Student: The target is Mu-like prophage protein gpG from Moraxella, possibly just one domain of it, and the binder is a nanobody of 115 residues.

Target: MTQITIDISNDLPLLQDNVETLTEKLGDLTPLMQAIGSLLEGSTRQRFLDKKAPDSTSWANLMPSTQTQKGNNNILVKSGDLISSITNHADKYSVTVGTPETYGVYHQFGTDKMTARPFLGLSDDDKEEIYELINEILMDD

Starting binder: QVQLVESGGGLVQAGGSLRLSCAASGFTFRIFMMYWYRQAPGKEREWVAAIWAVGSKTEYADSVKGRFTISRDNAKNTVYLQMNSLKPEDTAVYYCYVNIDGEYWGQGTQVTVSA

This is the structural model for those sequences.
């Protein structure tokens, strides 16, 4: 299992600073954490479209090689399975985003023959989008 | 109980337009990303468009970019798909989708584009 866990006390200080107000507006934090999980699934899948890591660096392309064409096709098929398997789980304190696909660890960290193509992580853009969501809820009357 | 109900599908000639709607209930709609997917006969369901809860951010599959526009009205708990310049290959059942504590799909609405 390749995954990340986002904890409100460690990773989302704007959320933690506003727990009482957000709880008052939403009932409890679970729906908000579920929405953050959905947002992170979306941004994770978008990284496959953009071919970029969470830190915005472009994935290293495999060097073209006529000797490895068969291996490249297998990598592309497994990446499709990987994209479709991305999921999240949330509770009122945390959200986890990841994949049960075993290829996930190779994609995230690379191998001797393949440079890492990271897709899991809490990017600066992710934080900004989460904070926009939180601020919209706080400003809503 | 989460409910998604699509409407607005129909038969239209190539080059025409349709606007799909998805009425949502049973969850806090305004804080979740919403999606449109479609499934043509004999093919796997494919992603079409996504709209973020805030910030008006949208994303589209390459096959529909420039022709389709996703939008939402949080006061009405409704997401829309404006489909312009329709082609026969856009023929499919269109589904509204949200991920909350799992996947939730509407029943779908049929769009048929005749040559």
């Amino acid at each position: 299992m390749t995954q990340i866990t986002i904890d409100i006390s460690n990773d989302l200080p704007l959320l933690q600073d506003n727990v009482e107000t957000l709880t008052e507006k939403l009932g409890d934090l679970t729906p908000l954490m579920q929405a953050i999980g959905s947002l992170l699934e979306g941004s994770t899948r978008q990284r496959f479209l953009d071919k970029k890591a969470p830190d915005s660096t472009s994935w290293a392309n495999l060097m073209p090689s006529t000797q490895t064409q068969k291996g490249n096709n297998n990598i592309l098929v497994k990446s499709g399975d990987l994209i479709s398997s991305i999921t999240n789980h949330a509770d009122k304190y945390s959200v986890t985003v990841g994949t049960p696909e075993t290829y996930g660890v190779y994609h995230q960290f690379g191998t001797d023959k393949m440079t890492a193509r990271p897709f899991l992580g809490l990017s600066d853009d992710d934080k900004e989008e989460i904070y926009e969501l939180i601020n919209e809820i706080l400003m809503d009357d | 109980q989460v409910q998604l109900v699509e409407s607005g599908g129909g038969l239209v000639q190539a080059g025409g337009s349709l606007r799909l709607s998805c009425a949502a209930s049973g969850f806090t709609f305004r804080i979740f990303m919403m999606y449109w997917y479609r499934q043509a006969p004999g093919k796997e369901r494919e992603w079409v468009a996504a709209i973020w809860a805030v910030g008006s951010k949208t994303e589209y599959a390459d096959s529909v970019k420039g022709r389709f526009t996703i939008s939402r009205d949080n006061a009405k708990n409704t997401v829309y798909l404006q489909m312009n310049s329709l082609k026969p290959e856009d023929t499919a059942v269109y589904y509204c989708y949200v991920n909350i504590d799992g996947e939730y799909w509407g029943q779908g609405t049929q769009v048929t584009v005749s040559a």

How does the binder sit?

Tutor: Mostly against helices. Every structure here is computed, and every verdict on binding is a prediction drawn from a modeled interface, not a measurement. Numbering runs sequentially along each chain, without an antibody scheme.

In the binder's CDR1, I31 nestles among target P31, A35, L133 and I137, F32 lies against Q34 and A35, M33 meets L39 and G42, and R30 forms a salt bridge with D140. In CDR2, W52 rests on target L39, V54 on E132 and L133, and E59 on Q46, while K57 pairs with E129. Framework W47 touches target L49. In CDR3, N99 makes a backbone hydrogen bond to target S38 and also hydrogen-bonds to E41.

We compare each mutant with the reference, the best design so far.

Student: Say we put E to F at position 59 into the binder. Gain, loss, or no real change?

Tutor: A large predicted loss. E59 in CDR2 lies against target Q46, but with phenylalanine the complex cannot be modeled reliably. A rigid, nonpolar ring may be a poor neighbor for that glutamine's amide.

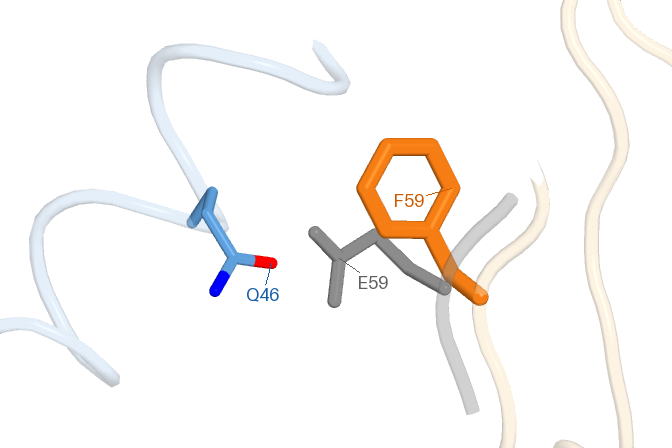
E to F at position 59 near target Q46, with the old side chain gray, the new one orange and target residues blue. The close-ups each come from a single predicted structure, whose polar contacts are dashed; only those that persist from model to model count as bonds in the text.

Student: Would F to Y at position 32 tighten or loosen the grip?

Tutor: Loosen it greatly, by prediction. F32 in CDR1 covers target Q34 and A35, and the mutant finds no trustworthy placement. Tyrosine adds only a hydroxyl, so I infer that the site lacks room or a partner for it.

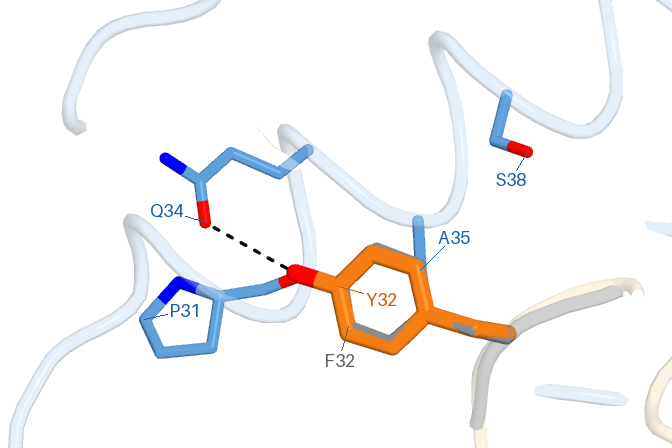
F to Y at position 32, with target P31, Q34, A35 and S38.

Student: Judge I to V at position 31. Does binding drop?

Tutor: Yes, it is predicted to drop. Valine keeps this CDR1 position against target A35, L133 and I137 but no longer reaches P31. Being a carbon shorter, it probably underfills the hydrophobic patch.

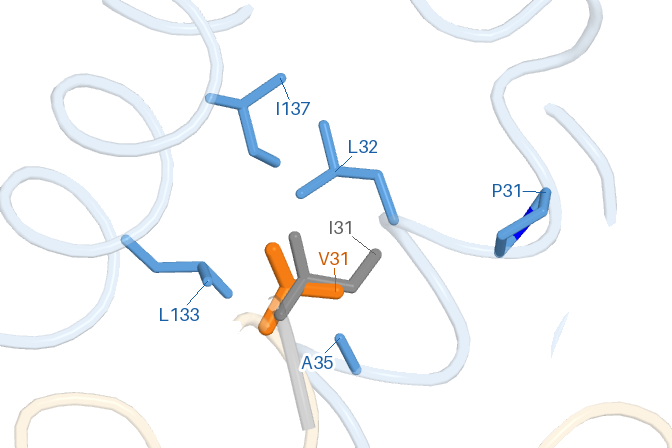
I to V at position 31, with target P31, L32, A35, L133 and I137.

Student: Choose one label for N to L at position 99 together with I to S at position 100: beneficial, detrimental, or neutral.

Tutor: Beneficial in the prediction, so this mutant becomes the reference. In CDR3, L99 keeps the backbone hydrogen bond to target S38 and trades asparagine's bond to E41 for close packing against both residues. Even polar side chains have carbon surfaces that leucine can cover. Position 100 only grazes target Q34, before and after. The contacts point toward L99, but the substitutions come together, so neither earns the credit alone.

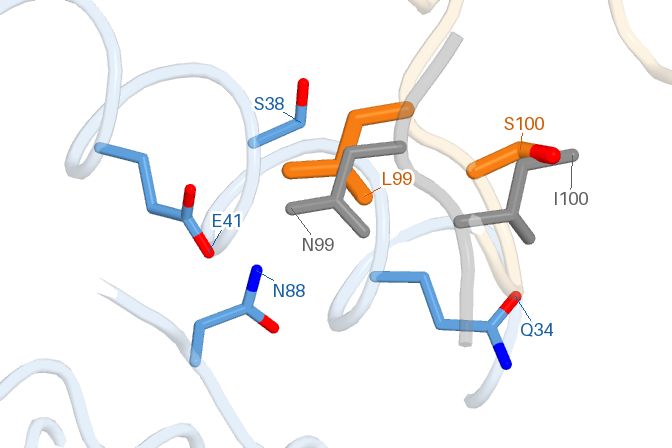
N to L at position 99 and I to S at position 100, with target Q34, S38, E41 and N88.

Student: Would ordering G to Q at position 55 give me a better binder?

Tutor: No, expect a worse one. G55 in CDR2 brushes target E132, and glutamine makes no lasting contact. That small difference explains little. Perhaps the loop needs a backbone shape that glycine adopts more easily.

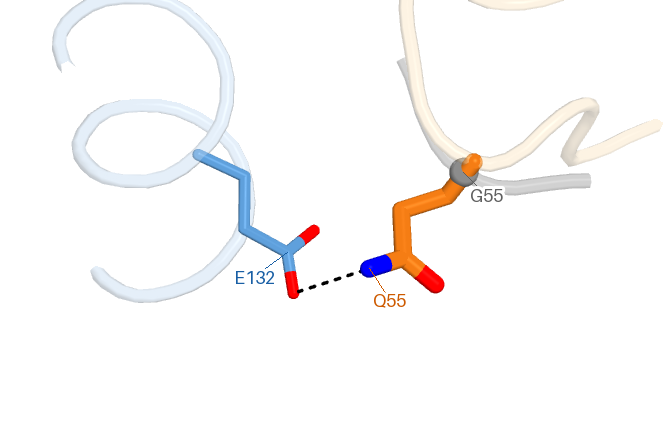
G to Q at position 55, with target E132.

Student: Say we combine I to Y at position 31 with S to D at position 100. Gain, loss, or no real change?

Tutor: A large computed loss, with no dependable picture of the complex. Tyrosine could crowd the patch that I31 fills around target A35, L133 and I137, while aspartate brings a charge near Q34. This mutant cannot separate the two effects.

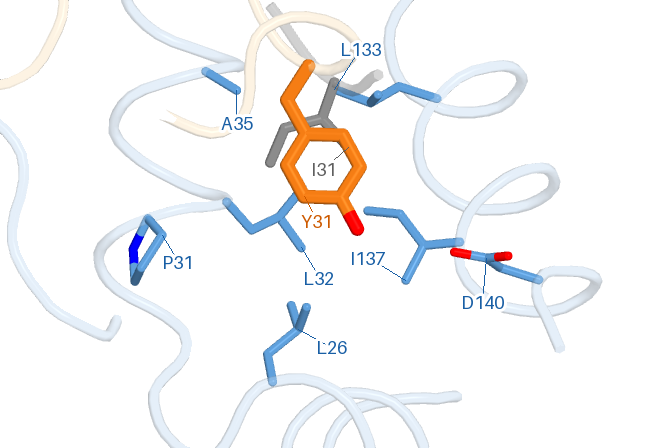
I to Y at position 31, with target L26, P31, L32, A35, L133, I137 and D140.

Student: On the current reference, would I to V at position 31 tighten or loosen the grip?

Tutor: The prediction has it loosening sharply. I31 spans target P31, A35, L133 and I137, and this time the valine mutant cannot be placed with any certainty. The direction is the same as before, though the contacts don't explain the larger penalty.

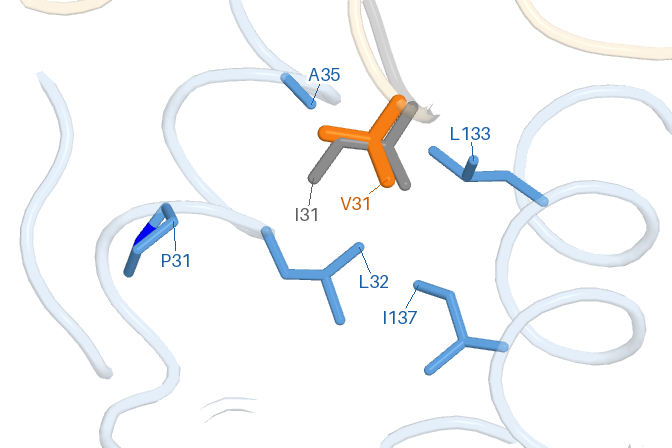
I to V at position 31, shown among target P31, L32, A35, L133 and I137.

Student: Judge F to Y at position 32 on this reference too. Does binding drop?

Tutor: Yes, predicted binding falls steeply. The ring's fit against target Q34 and A35 again gives way to an unreliable model, so the CDR3 substitutions don't seem to make the hydroxyl any more welcome.

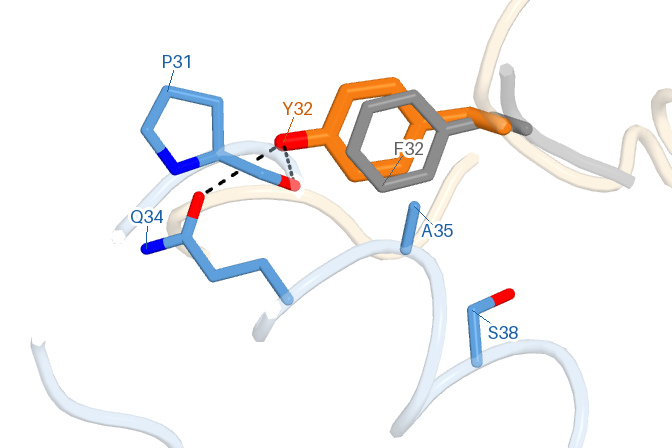
F to Y at position 32, shown beside target P31, Q34, A35 and S38.

Student: Which label fits T to I at position 28: beneficial, detrimental, or neutral?

Tutor: Beneficial, as modeled, and it joins the reference. T28 in CDR1 has no consistent contact with the target, whereas isoleucine settles against P31. Proline's ring is nonpolar, so replacing a hydroxyl with more hydrocarbon plausibly extends the hydrophobic contact beside binder I31.

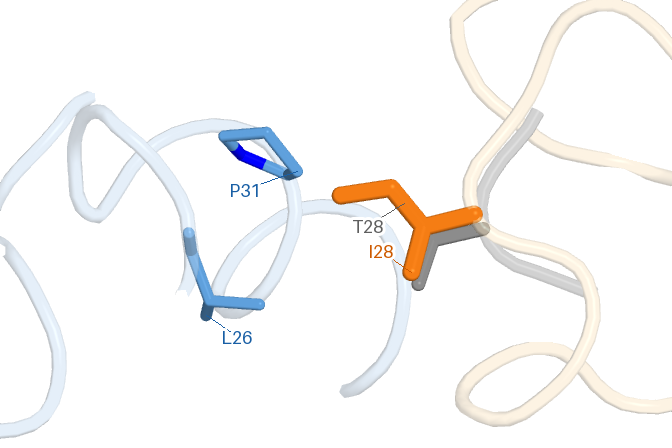
T to I at position 28, with target L26 and P31.

Student: Would ordering I to L at position 31 plus F to L at position 32 get me a better binder?

Tutor: No, a far worse one is predicted, and no credible arrangement emerges. These neighbors cover the target surface around P31, Q34 and A35. Leucine keeps both hydrophobic but moves the branch at one and removes the ring at the other. Shape probably matters, though the blame cannot be divided.

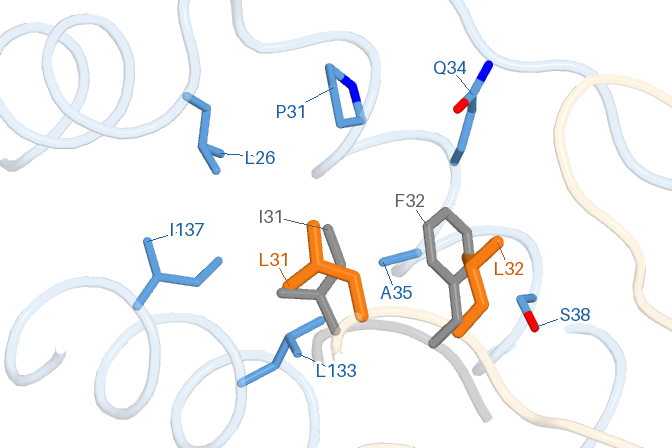
I to L at position 31 and F to L at position 32, with target P31, Q34, A35, L133 and I137 among those drawn.

Student: Say we introduce M to A at position 33. Gain, loss, or no real change?

Tutor: A large loss is expected. M33 in CDR1 reaches target L39 and G42, while alanine keeps no stable contact. The hydrogen bond that binder W52 makes to target E129 in the reference also goes. A lone methyl group is probably too short to bridge the gap.

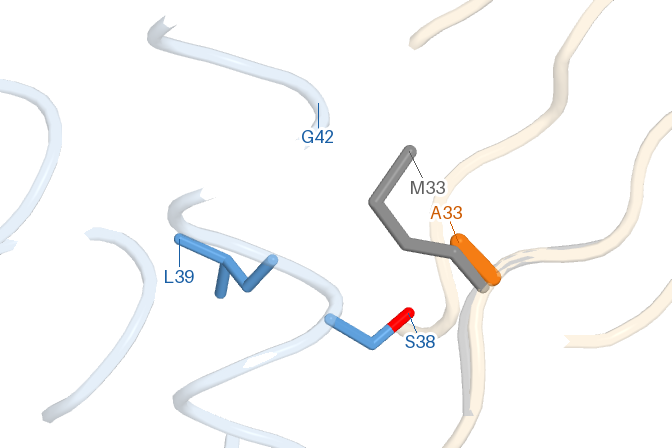
M to A at position 33, with target S38, L39 and G42.

Student: Would E to Q at position 59 tighten or loosen the grip?

Tutor: Neither, likely, according to the prediction, so the reference stays. Both residues lie against target Q46 and hydrogen-bond to it, and glutamine also touches L49. Elsewhere, binder W52 and K57 lose their bonds to target E129. Given the phenylalanine result, position 59 seems to suit a flexible polar side chain, charged or not.

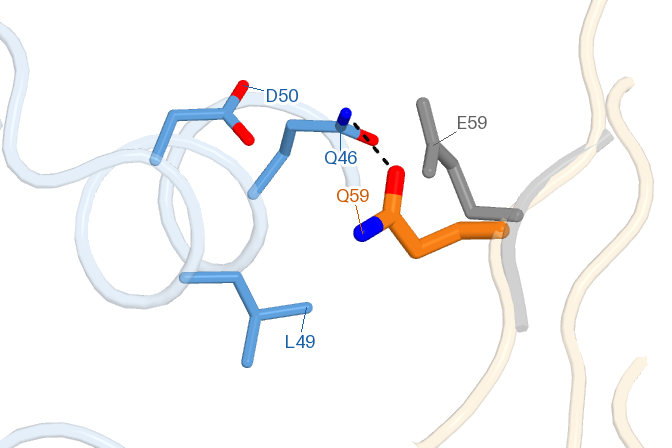
E to Q at position 59, with target Q46, L49 and D50.

Student: Judge Y to F at position 35. Does binding drop?

Tutor: Yes, the modeled binding drops. Y35 in CDR1 lightly touches target S38 and G42, and without its hydroxyl only the S38 contact remains. Binder W52 and K57 again let go of target E129, but that accompanies no net penalty in the previous mutant, so the contacts leave the cause unclear.

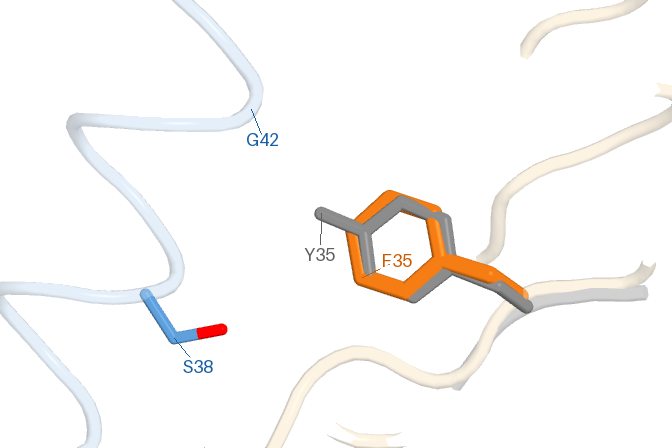
Y to F at position 35, with target S38 and G42.

Student: Choose a label for I to V at position 31 with F to E at position 32: beneficial, detrimental, or neutral.

Tutor: Strongly detrimental by prediction, with no convincing bound structure. Valine alone is already unfavorable in the patch by target P31. Glutamate replaces the ring over Q34 and A35 with a charge that may be costly to bury, but its own share is unknown.

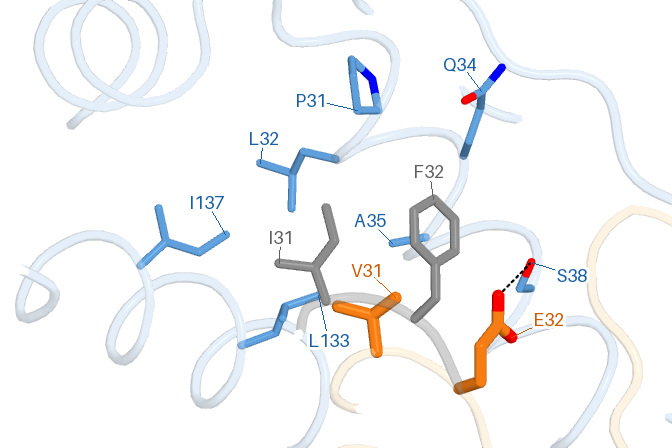
I to V at position 31 and F to E at position 32, with target P31, Q34, A35, L133 and I137 among those drawn.

Student: Would ordering M to R at position 33 give me a better binder?

Tutor: Yes, a better one is predicted, and it becomes the reference. Arginine keeps methionine's contact with target L39, gives up G42, and forms a salt bridge with E129. Its long carbon stem can lie against the leucine while its positive tip reaches the acid, which fits the idea that alanine lacks reach.

The wider interface shifts too. Binder F32 gains target S38, while I31 loses L133, W47 loses L49 and W52 loses L39. The new pairing appears to outweigh those losses.

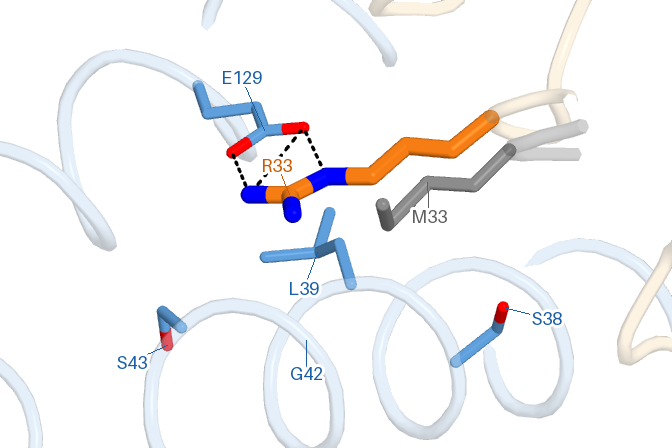
M to R at position 33, with target S38, L39, G42, S43 and E129.

Student: Say we make F to L at position 32 on its own. Gain, loss, or no real change?

Tutor: A predicted loss. F32 now covers target Q34, A35 and S38, and leucine holds only A35. Binder W47 regains target L49, but W52 loses its hydrogen bond to E129. The broad, flat ring seems to match this helix face better than a smaller, branched side chain.

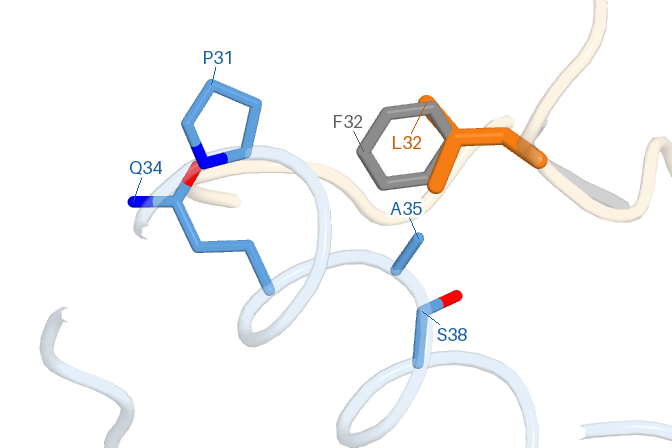
F to L at position 32, with target P31, Q34, A35 and S38.

Student: Would D to N at position 101 tighten or loosen the grip?

Tutor: Neither is expected, and we keep the reference. Both residues only skim target Q34 from CDR3, so the charge here probably contributes little.

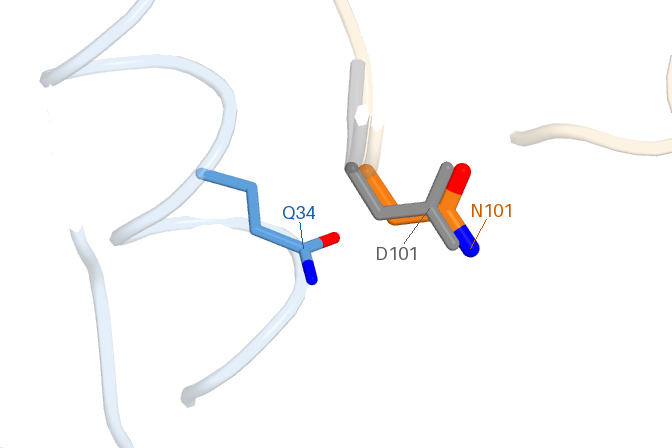
D to N at position 101, with target Q34.

Student: Judge S to Y at position 100. Does binding drop?

Tutor: No, it holds about steady in the prediction, so the reference stands. Despite its size, tyrosine only grazes target Q34, as serine does. Over in CDR2, binder W52 and S56 pick up target E132, K57 pairs with D125, and V54 loses L133, with no clear net effect.

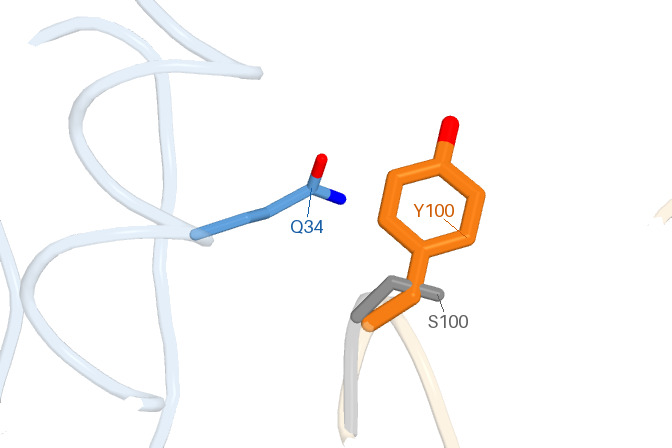
S to Y at position 100, with target Q34.

Student: Which design comes out best overall?

Tutor: The one carrying T to I at position 28, M to R at position 33, N to L at position 99 and I to S at position 100. It is predicted to bind far better than the start, and its interface is modeled with confidence.

Final binder: QVQLVESGGGLVQAGGSLRLSCAASGFIFRIFRMYWYRQAPGKEREWVAAIWAVGSKTEYADSVKGRFTISRDNAKNTVYLQMNSLKPEDTAVYYCYVLSDGEYWGQGTQVTVSA

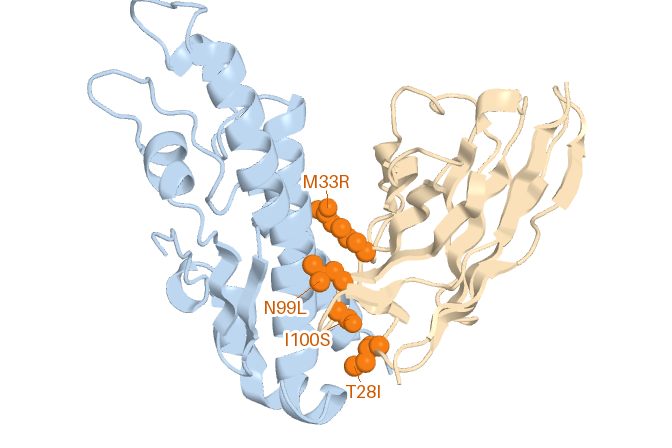
The whole final complex, with the target pale blue, the binder pale orange and the side chains that differ from the start as orange spheres.

Student: So what does this target want from a binder?

Tutor: The predictions favor a closely fitted CDR1 against the helical surface from target P31 to L39. They prefer isoleucine at binder position 28 for P31, isoleucine at 31 for P31, A35 and I137, and phenylalanine at 32 for Q34, A35 and S38. Position 33 does best with a long, positive side chain that passes L39 and pairs with E129.

Around that core, binder L99, favored together with S100, lies against target S38 and E41 and bonds to S38 through its backbone. Binder R30 pairs with target D140, W52 bonds to E129, and V54 meets E132, L133 and E136, though no mutant tests these positions. Binder positions 100 and 101 appear to have some freedom.

The predictions argue against shortening the binder's side chain at 31 or 33, adding a hydroxyl or removing the ring at 32, and placing phenylalanine at 59. They also favor keeping Y35 and G55, faint as their contacts are.